Researcher: The target is the QsdR TetR regulatory C-terminal domain-containing protein from Actinomycetota: MPAAPRHTAATPHRDAAPASSGREAAFRLARRQFREGTRIEMQALANELGVSRMTLNRWVGSRDRLLGEVNWSLAKPTLDLCRRKAATSGIDAVAQTLEGFIATVLDAPFMRTFLRQEGEIALRILTTRSSELQHNFIAYVTDLLREELPDPPGGLPLEDLAYLVVRIAESFCYVDMITGGEPDATKVGAAIRRLLS

The starting nanobody is: QVQLQESGGGLVQPGGSLRLSCAASGFTFSFYWMSWVRQAPGEGREWVSTIGRSGKLLYYADSVEGRFTIARDNVKNTLYLLMDSLKSDDTAVYYCARAYDVIIDPEFEYWGQGTQVTVSS

Co-folded model of the target and the binder:
């Protein structure tokens, strides 16, 4: 007689899991893969989690949104560390923070891998509205400027000034994809000092 | 297969110094950031220091800055931690870990076996 209730599947589907716990698991797996230099493939990620692609999309949104969130989860602690390490205040603190951050990004193996593997797709994820990363970065720099420059140079709202600071950082971080030049963190610091003087 | 082996721990008096080493094999050492992490009895792991690939980017926890120096030798595939002005609070097992940035994620899979540092009078 066959056994009526039989569970032979090694991993049950997780489609009914609460969105918050599933989202957290998907995010942590994607971040680990990203840091290890593995290209994120959404179907492969869904397969490893034991869920459909539709459920994964419900949990984390698009690939761009997921990778933007992963990138920001690594960027914010790094920015905080660089900010704490800056030995000065005012313009110099802002410049040292961003220069240190870009130097760290350029030295990180997973970022070198990501930029090489993804090319223009990485720029889309990092600098456009396809993810929340650009918004979060501008917000972070706005707060940094508010703390360090109580009387900023006139003519621009603080958030617009922060946008320019972010764009300067990005211009020398990704210059090889834009013009073919060499990425250079020291130019980031120099250009920020000029902007804010 | 990635292997990390720490050495140089021991018993030392407060104010003393130790140099820890970590011999690395099974991967291209110069491609990775390296970290020191410690675990005191009954506590979680605490990040100590991280060094970038070339040895020029150096980061320290506030609790050790000014007293500890991280260094690496990419020819010998060895990571170092020079510990000066040791205090009883520095008593822990010290681990080296392969890292990708300044933030150590507990989900990383490559840690050494650890070396005991004991600071007591």
């Amino acid at each position: 007689m066959p056994a009526a209730p039989r569970h032979t599947a090694a991993t049950p589907h997780r489609d009914a899991a609460p969105a918050s716990s599933g989202r957290e698991a998907a995010f942590r797996l994607a971040r680990r893969q990203f840091r290890e230099g593995t290209r994120i493939e959404m179907q492969a990620l869904a397969n490893e989690l034991g869920v459909s692609r539709m459920t994964l999309n419900r949990w984390v949104g698009s690939r761009d949104r997921l990778l933007g969130e992963v990138n920001w989860s690594l960027a914010k602690p790094t920015l905080d560390l660089c900010r704490r390490k800056a030995a000065t205040s005012g313009i110099d603190a802002v410049a040292q923070t961003l220069e240190g951050f870009i130097a760290t990004v350029l030295d990180a193996p997973f970022m070198r891998t990501f930029l090489r593997q993804e090319g223009e797709i990485a720029l889309r994820i990092l600098t456009t509205r396809s993810s929340e990363l650009q918004h979060n970065f501008i917000a972070y720099v706005t707060d940094l400027l508010r703390e360090e420059l109580p009387d900023p140079p006139g003519g621009l709202p603080l958030e617009d000034l922060a946008y320019l600071v972010v764009r300067i950082a990005e211009s020398f971080c990704y210059v090889d994809m834009i013009t073919g030049g060499e990425p250079d963190a020291t130019k980031v610091g120099a250009a920020i000092r000029r902007l804010l003087s | 297969q990635v292997q990390l082996q720490e050495s140089g721990g021991g018993l030392v008096q407060p104010g003393g110094s130790l140099r820890l080493s970590c011999a690395a094999s099974g991967f291209t050492f110069s491609f990775y950031w390296m970290s020191w992490v410690r675990q005191a009895p009954g506590e979680g792991r605490e990040w100590v220091s991280t060094i970038g690939r070339s040895g020029k980017l150096l980061y320290y926890a506030d609790s050790v800055e000014g007293r500890f120096t991280i260094a690496r030798d990419n020819v010998k595939n060895t990571l170092y931690l020079l510990m000066d002005s040791l205090k009883s609070d520095d008593t822990a097992v010290y681990y080296c870990a392969r890292a990708y940035d300044v933030i150590i994620d507990p989900e990383f899979e490559y840690w050494g076996q650890g070396t005991q540092v004991t600071v007591s009078s």

Modeller: All structures and binding effects here are computed estimates that only experiments could confirm.

Researcher: Numbering sequentially along each chain, binder Trp33 in CDR1 rests against target Thr104 and hydrogen-bonds to Asp107, which also forms a salt bridge with binder Arg53 in CDR2. Do W33L and R53E improve affinity?

Modeller: No, predicted affinity drops sharply, and no reliable pose emerges. Leucine cannot supply tryptophan's side-chain hydrogen bond, and glutamate probably repels target Asp107, so either swap could be responsible.

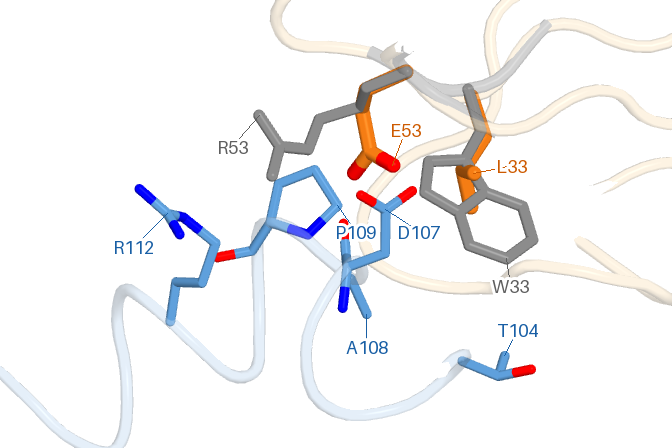
R53E and W33L, overlaid on the earlier pose near target Thr104, Asp107 and Arg112, with old side chains gray, new ones orange and target residues blue. These views use one predicted model apiece and draw its polar contacts as dashes; the text follows the consensus of the predictions, so the two can differ.

Researcher: Binder Arg53 pairs with target Asp107, while binder Tyr100 in CDR3 lies against target Arg35, Glu36 and Phe110. What's the binding outcome of R53L with Y100R?

Modeller: A large predicted reduction, with no dependable placement. Leucine gives up the salt bridge, and the new arginine may be repelled by target Arg35.

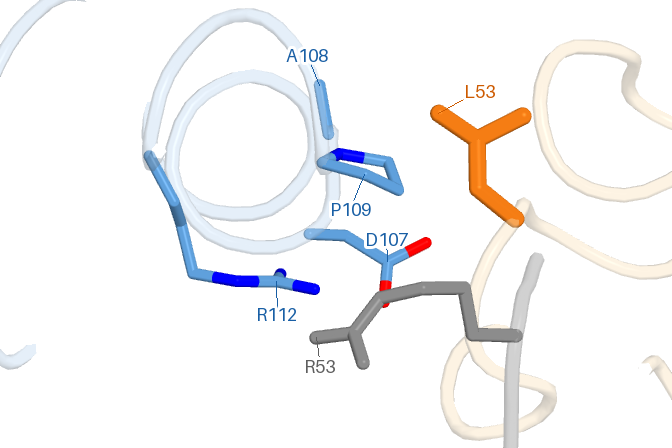
R53L beside target Asp107, Pro109 and Arg112.

Researcher: Binder Tyr59 in CDR2 touches target Leu81 and Lys85 and hydrogen-bonds to Thr104. After Y59D, how well does the nanobody bind?

Modeller: It is expected to bind far less well, and its pose becomes uncertain. Aspartate is likely too short and polar to replace the ring against target Leu81, even with a lysine nearby.

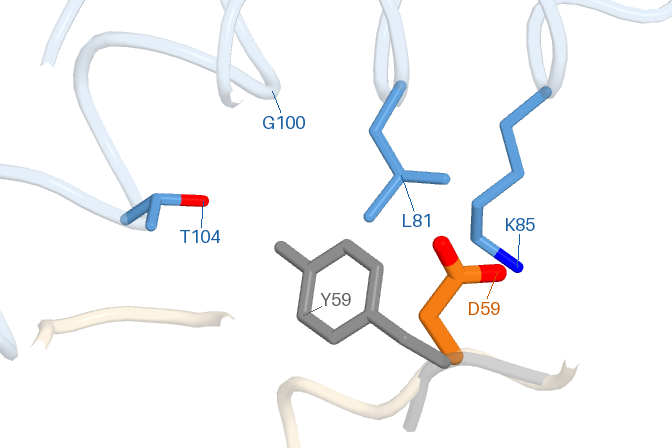
Y59D on the earlier pose, with target Leu81, Lys85 and Thr104.

Researcher: Binder Leu57 in CDR2 contacts target Ala103 and Asp107. Binder Asp101 in CDR3 forms a salt bridge with target Arg35 and touches Phe110. Do L57F and D101K improve affinity?

Modeller: No, computed affinity falls steeply, leaving no trustworthy pose. Reversing the charge beside target Arg35 is a plausible cause, though the bulkier phenylalanine may contribute.

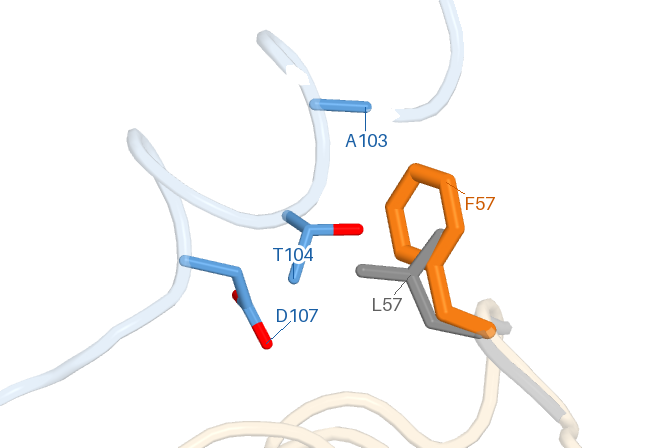
L57F on the earlier pose, with target Ala103, Thr104 and Asp107.

Researcher: Binder Ile103 in CDR3 touches target Pro77, and its backbone hydrogen-bonds to target Arg35. What comes of I103W together with R53N, at the position facing target Asp107?

Modeller: A large reduction in predicted binding, without a credible pose. Asparagine lacks arginine's charge and reach, and tryptophan may crowd the target helix around Pro77.

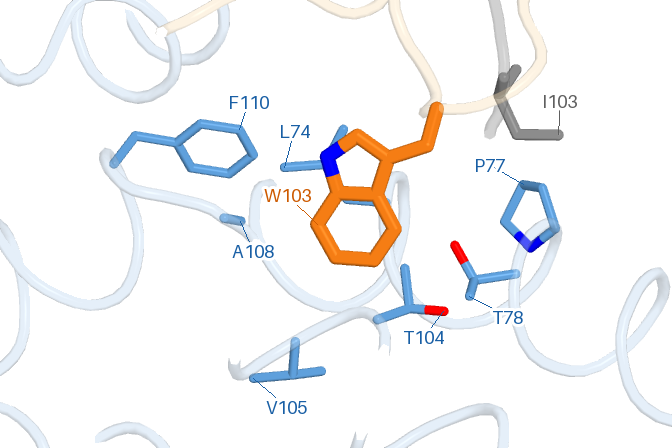
I103W among target Leu74, Pro77, Thr78 and Phe110.

Researcher: R53T replaces the partner of target Asp107, and Y100F takes the hydroxyl off the ring beside target Arg35, Glu36 and Phe110. How well does this variant bind?

Modeller: Much less well, by the predictions, with no settled pose. I suspect the missing salt bridge, although the binder's Arg53 is not swapped alone. The starting design remains the current lead.

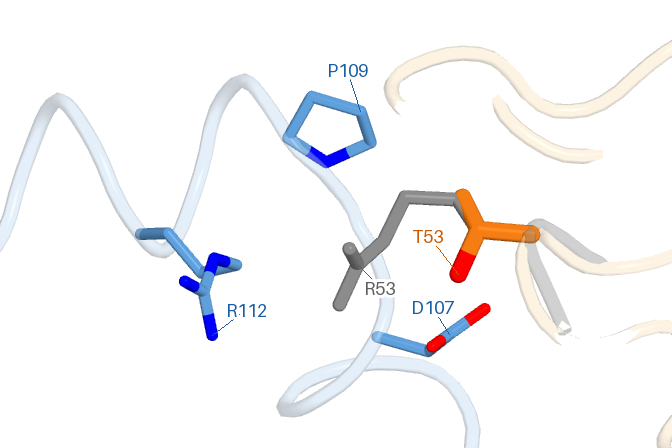
R53T on the earlier pose, with target Asp107, Pro109 and Arg112.

Researcher: Binder Phe108 in CDR3 only grazes target Arg35, which binder Tyr100 leans on. Does Y100F with F108R improve affinity?

Modeller: Yes, predicted affinity improves, making this the current lead. Binder Phe100 still meets target Arg35 and Glu36 but leaves Phe110, and binder Arg108 sits near the like-charged target Arg28. Binder Trp33 gains contact with target Ala108, while binder Ile103 loses its hold on target Arg35 and Pro77. These contacts don't explain the gain, but tolerance of Y100F here casts more suspicion on R53T in the previous variant.

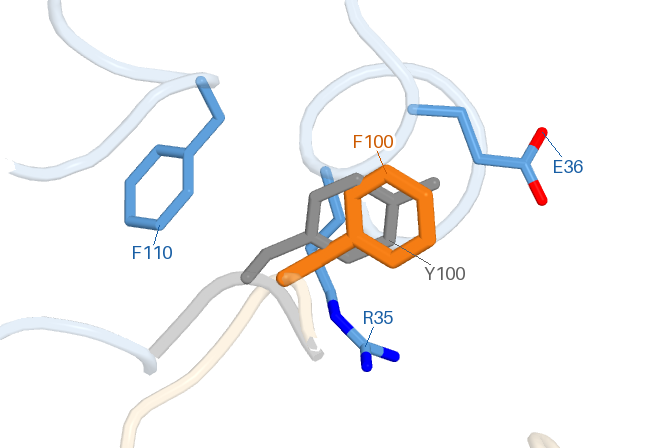
Y100F beside target Arg35, Glu36 and Phe110.

Researcher: In this lead, binder Leu57 still touches target Ala103 and Asp107, and binder Asp101 pairs with target Arg35. What's the outcome of L57Y with D101Y?

Modeller: A large reduction in modelled binding, with no reliable pose. Losing the acid probably costs the attraction to target Arg35, and either ring may be too bulky.

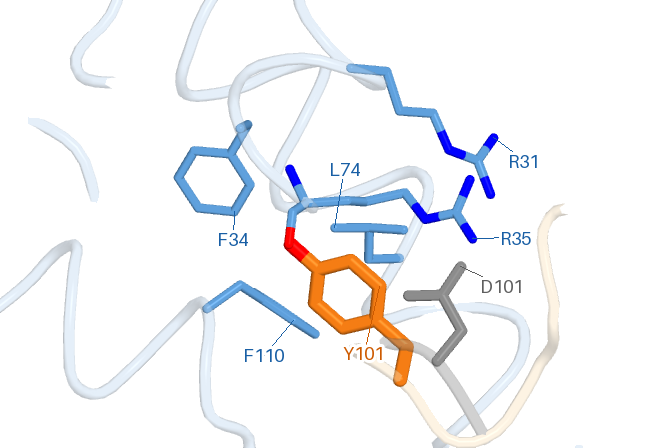
D101Y on the earlier pose, with target Phe34, Arg35 and Phe110.

Researcher: Binder Phe100 rests on target Arg35 and Glu36, and binder Leu57 on target Ala103 and Asp107. After L57F and F100M, how well does it bind?

Modeller: It is predicted to bind far less well, and the placement is unresolved. Every variant so far with an aromatic residue at binder position 57 fares badly, suggesting limited room, but each carries another swap. Here, flexible methionine could also be at fault.

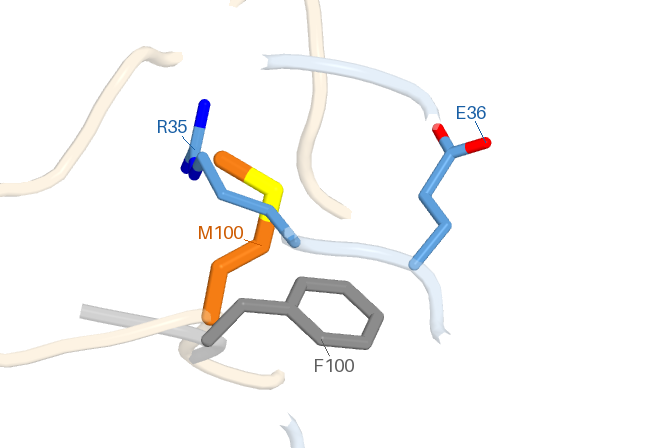
F100M on the earlier pose, with target Arg35 and Glu36.

Researcher: In the current lead's CDR3, Asp105 has no lasting target contact, and Arg108 lies near target Arg28. Do D105Q and R108D improve affinity?

Modeller: Yes, computed affinity improves, and both swaps carry forward. Binder Gln105 makes no stable contact either, but binder Asp108 forms a salt bridge with target Arg35. Trading repulsion for attraction is a likely reason, though the two swaps aren't separated.

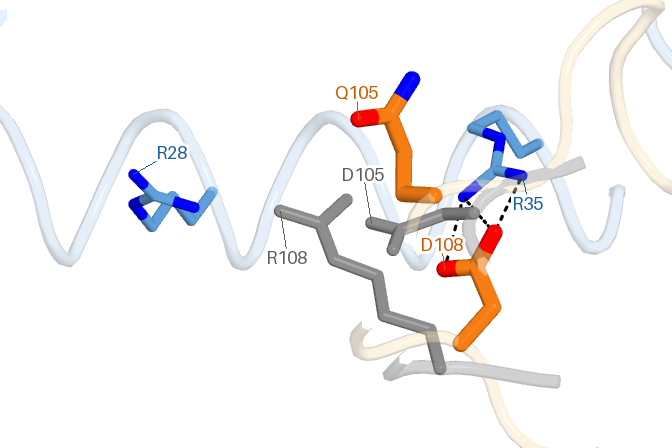
R108D and D105Q with target Arg28 and Arg35.

Researcher: Also in CDR3, Ala99 makes no consistent contact, while Val102 touches target Thr78 and Leu81. What's the binding outcome of A99T with V102L?

Modeller: A predicted improvement, so this becomes the current lead. Binder Thr99 hydrogen-bonds to target Arg35, and binder Leu102 keeps only target Leu81. The pose shifts: target Lys85 leaves the backbone of binder Leu58 for that of Tyr60 and forms salt bridges with binder Asp62 and Glu65. Binder Trp33 loses target Ala108 and Pro109. The new polar contacts may help, as may leucine's longer reach.

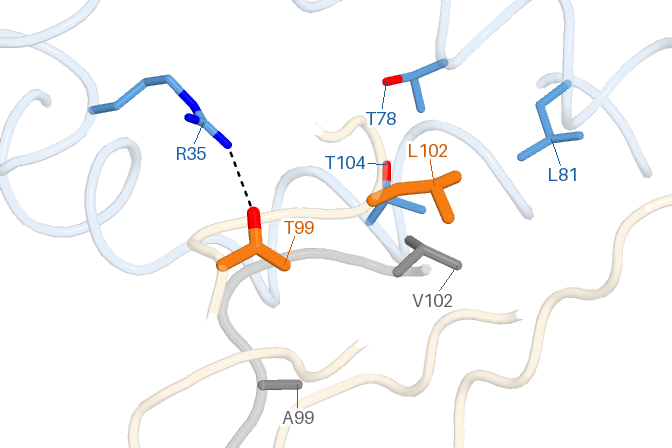
V102L and A99T with target Arg35, Thr78 and Leu81.

Researcher: Binder Gly52 in CDR2 brushes target Asp107, and binder Thr99 hydrogen-bonds to target Arg35. After G52P and T99Q, how well does the nanobody bind?

Modeller: It is expected to bind much more weakly, with no dependable pose. Proline may distort the loop carrying binder Arg53, and glutamine may be too long for threonine's hydrogen bond.

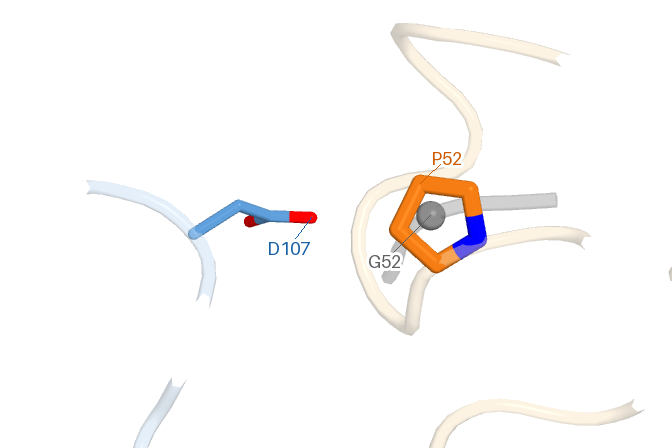
G52P beside target Asp107.

Researcher: In the current lead, binder Phe100 lies against target Arg35, Glu36 and Phe110. Does F100L alone improve affinity?

Modeller: Yes, predicted affinity improves, and the swap joins the current lead. Leucine retains target Arg35 and Phe110 but releases Glu36. The pose moves, bringing binder Phe31 onto target Pro109. Target Lys85 exchanges binder Tyr60, Asp62 and Glu65 for the Leu58 backbone and Tyr59. A smaller, branched hydrophobic side chain may let the loops settle more comfortably.

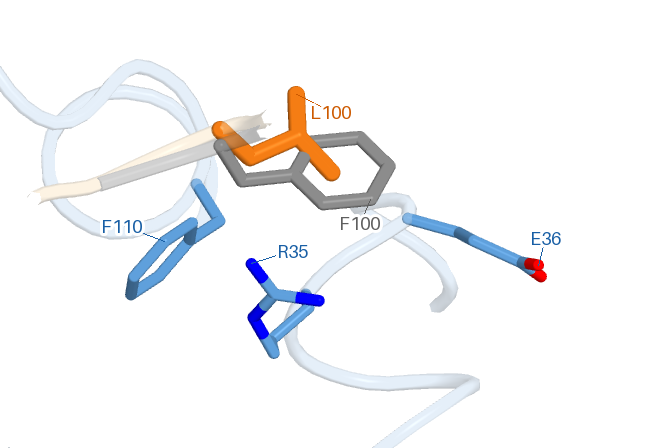
F100L beside target Arg35, Glu36 and Phe110.

Researcher: The backbone of binder Leu58 hydrogen-bonds to target Lys85, and binder Leu100 touches target Arg35 and Phe110. What's the outcome of L58W with L100W?

Modeller: A large predicted reduction. Both tryptophans keep those contacts, and binder Trp100 adds target Glu36. In the shifted pose, binder Tyr59 trades packing for a hydrogen bond with target Thr104, and binder Ile103 reaches target Arg35 and Leu74, but binder Thr99 loses its hydrogen bond. The added bulk may force a poorer fit.

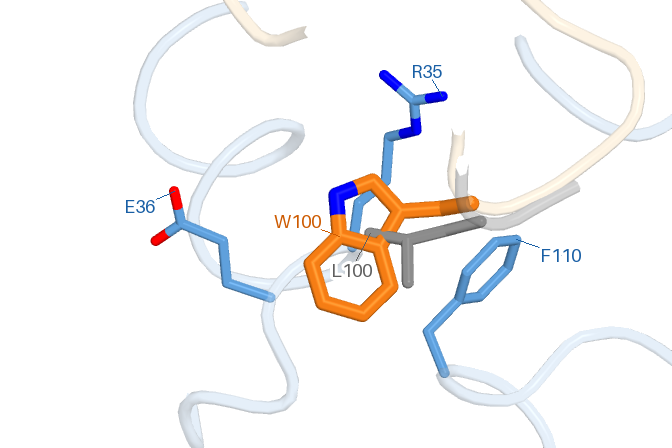
L100W beside target Arg35, Glu36 and Phe110.

Researcher: Binder Phe31 in CDR1 rests on target Pro109, and binder Glu109 in CDR3 forms a salt bridge with target Arg35. After F31L and E109L, how well does it bind?

Modeller: Far less well, as modelled. Binder Leu31 hardly reaches target Pro109, binder Leu109 touches target Arg6 instead of Arg35, and binder Thr99 loses its hydrogen bond. Other CDR3 contacts rearrange, with binder Asp108 now pairing with target Arg35, but that apparently doesn't compensate.

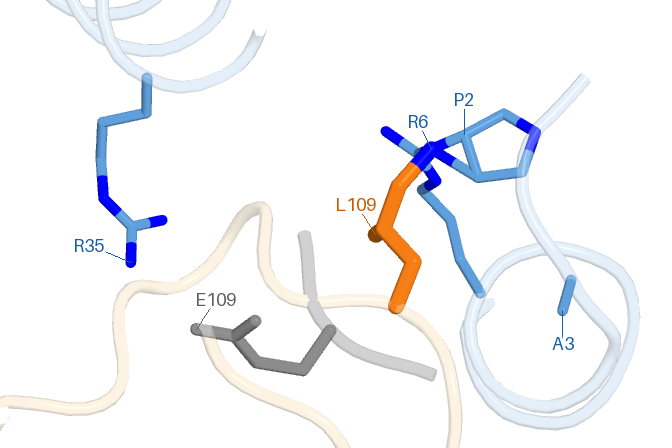
E109L with target Arg6 and Arg35.

Researcher: Binder Ile103 sits against target Pro77 and Thr78. Does I103L improve affinity?

Modeller: No, predicted affinity drops sharply. Leucine keeps target Pro77 but loses Thr78. The pose shifts, target Lys85 returns to binder Tyr60, Asp62 and Glu65, and binder Gln105 leaves target Arg31. Isoleucine's branch near the backbone probably fits the target helix better.

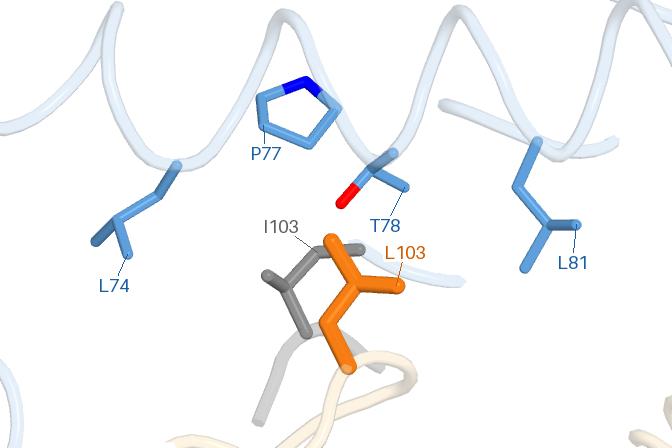
I103L among target Leu74, Pro77, Thr78 and Leu81.

Researcher: Which design ranks best overall?

Modeller: The one carrying A99T, Y100L, V102L, D105Q and F108D relative to the start. It has a confidently modelled interface and is predicted to bind far better. Its sequence is: QVQLQESGGGLVQPGGSLRLSCAASGFTFSFYWMSWVRQAPGEGREWVSTIGRSGKLLYYADSVEGRFTIARDNVKNTLYLLMDSLKSDDTAVYYCARTLDLIIQPEDEYWGQGTQVTVSS

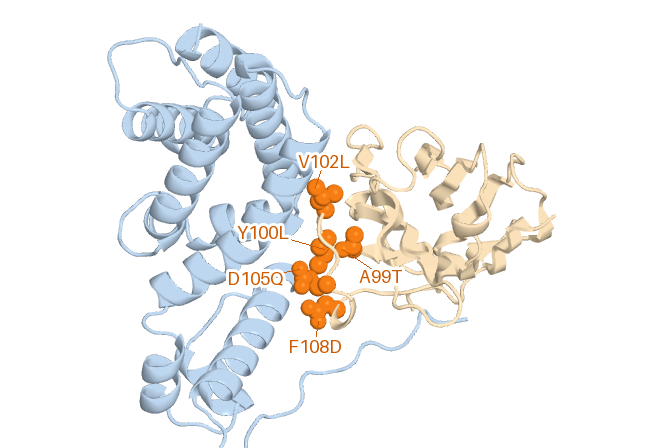
The whole final complex, with the target pale blue, the binder pale orange and side chains that differ from the start as orange spheres.

Researcher: What does this target want from a binder?

Modeller: The predictions favor binder Trp33 and Arg53 holding target Asp107 through hydrogen bonds and a salt bridge, with binder Leu57 alongside and Tyr59 spanning target Lys85 and Thr104. Around target Arg35, they favor acids and a small hydrogen-bonding group, supplied by binder Asp101, Glu109 and Thr99, with Asp108 nearby. Medium-sized hydrophobic side chains complete the fit: binder Leu100 on target Phe110, and binder Leu102 and Ile103 along the helix bearing target Pro77, Thr78 and Leu81.

They disfavor aspartate at binder position 59 and leucine at 103. With less certainty, because the swaps involved come in pairs, they also argue against replacing binder Arg53, putting positive charge at binder positions 100 or 101, removing the acids paired with target Arg35, and adding bulky rings at binder positions 57, 58 or 103.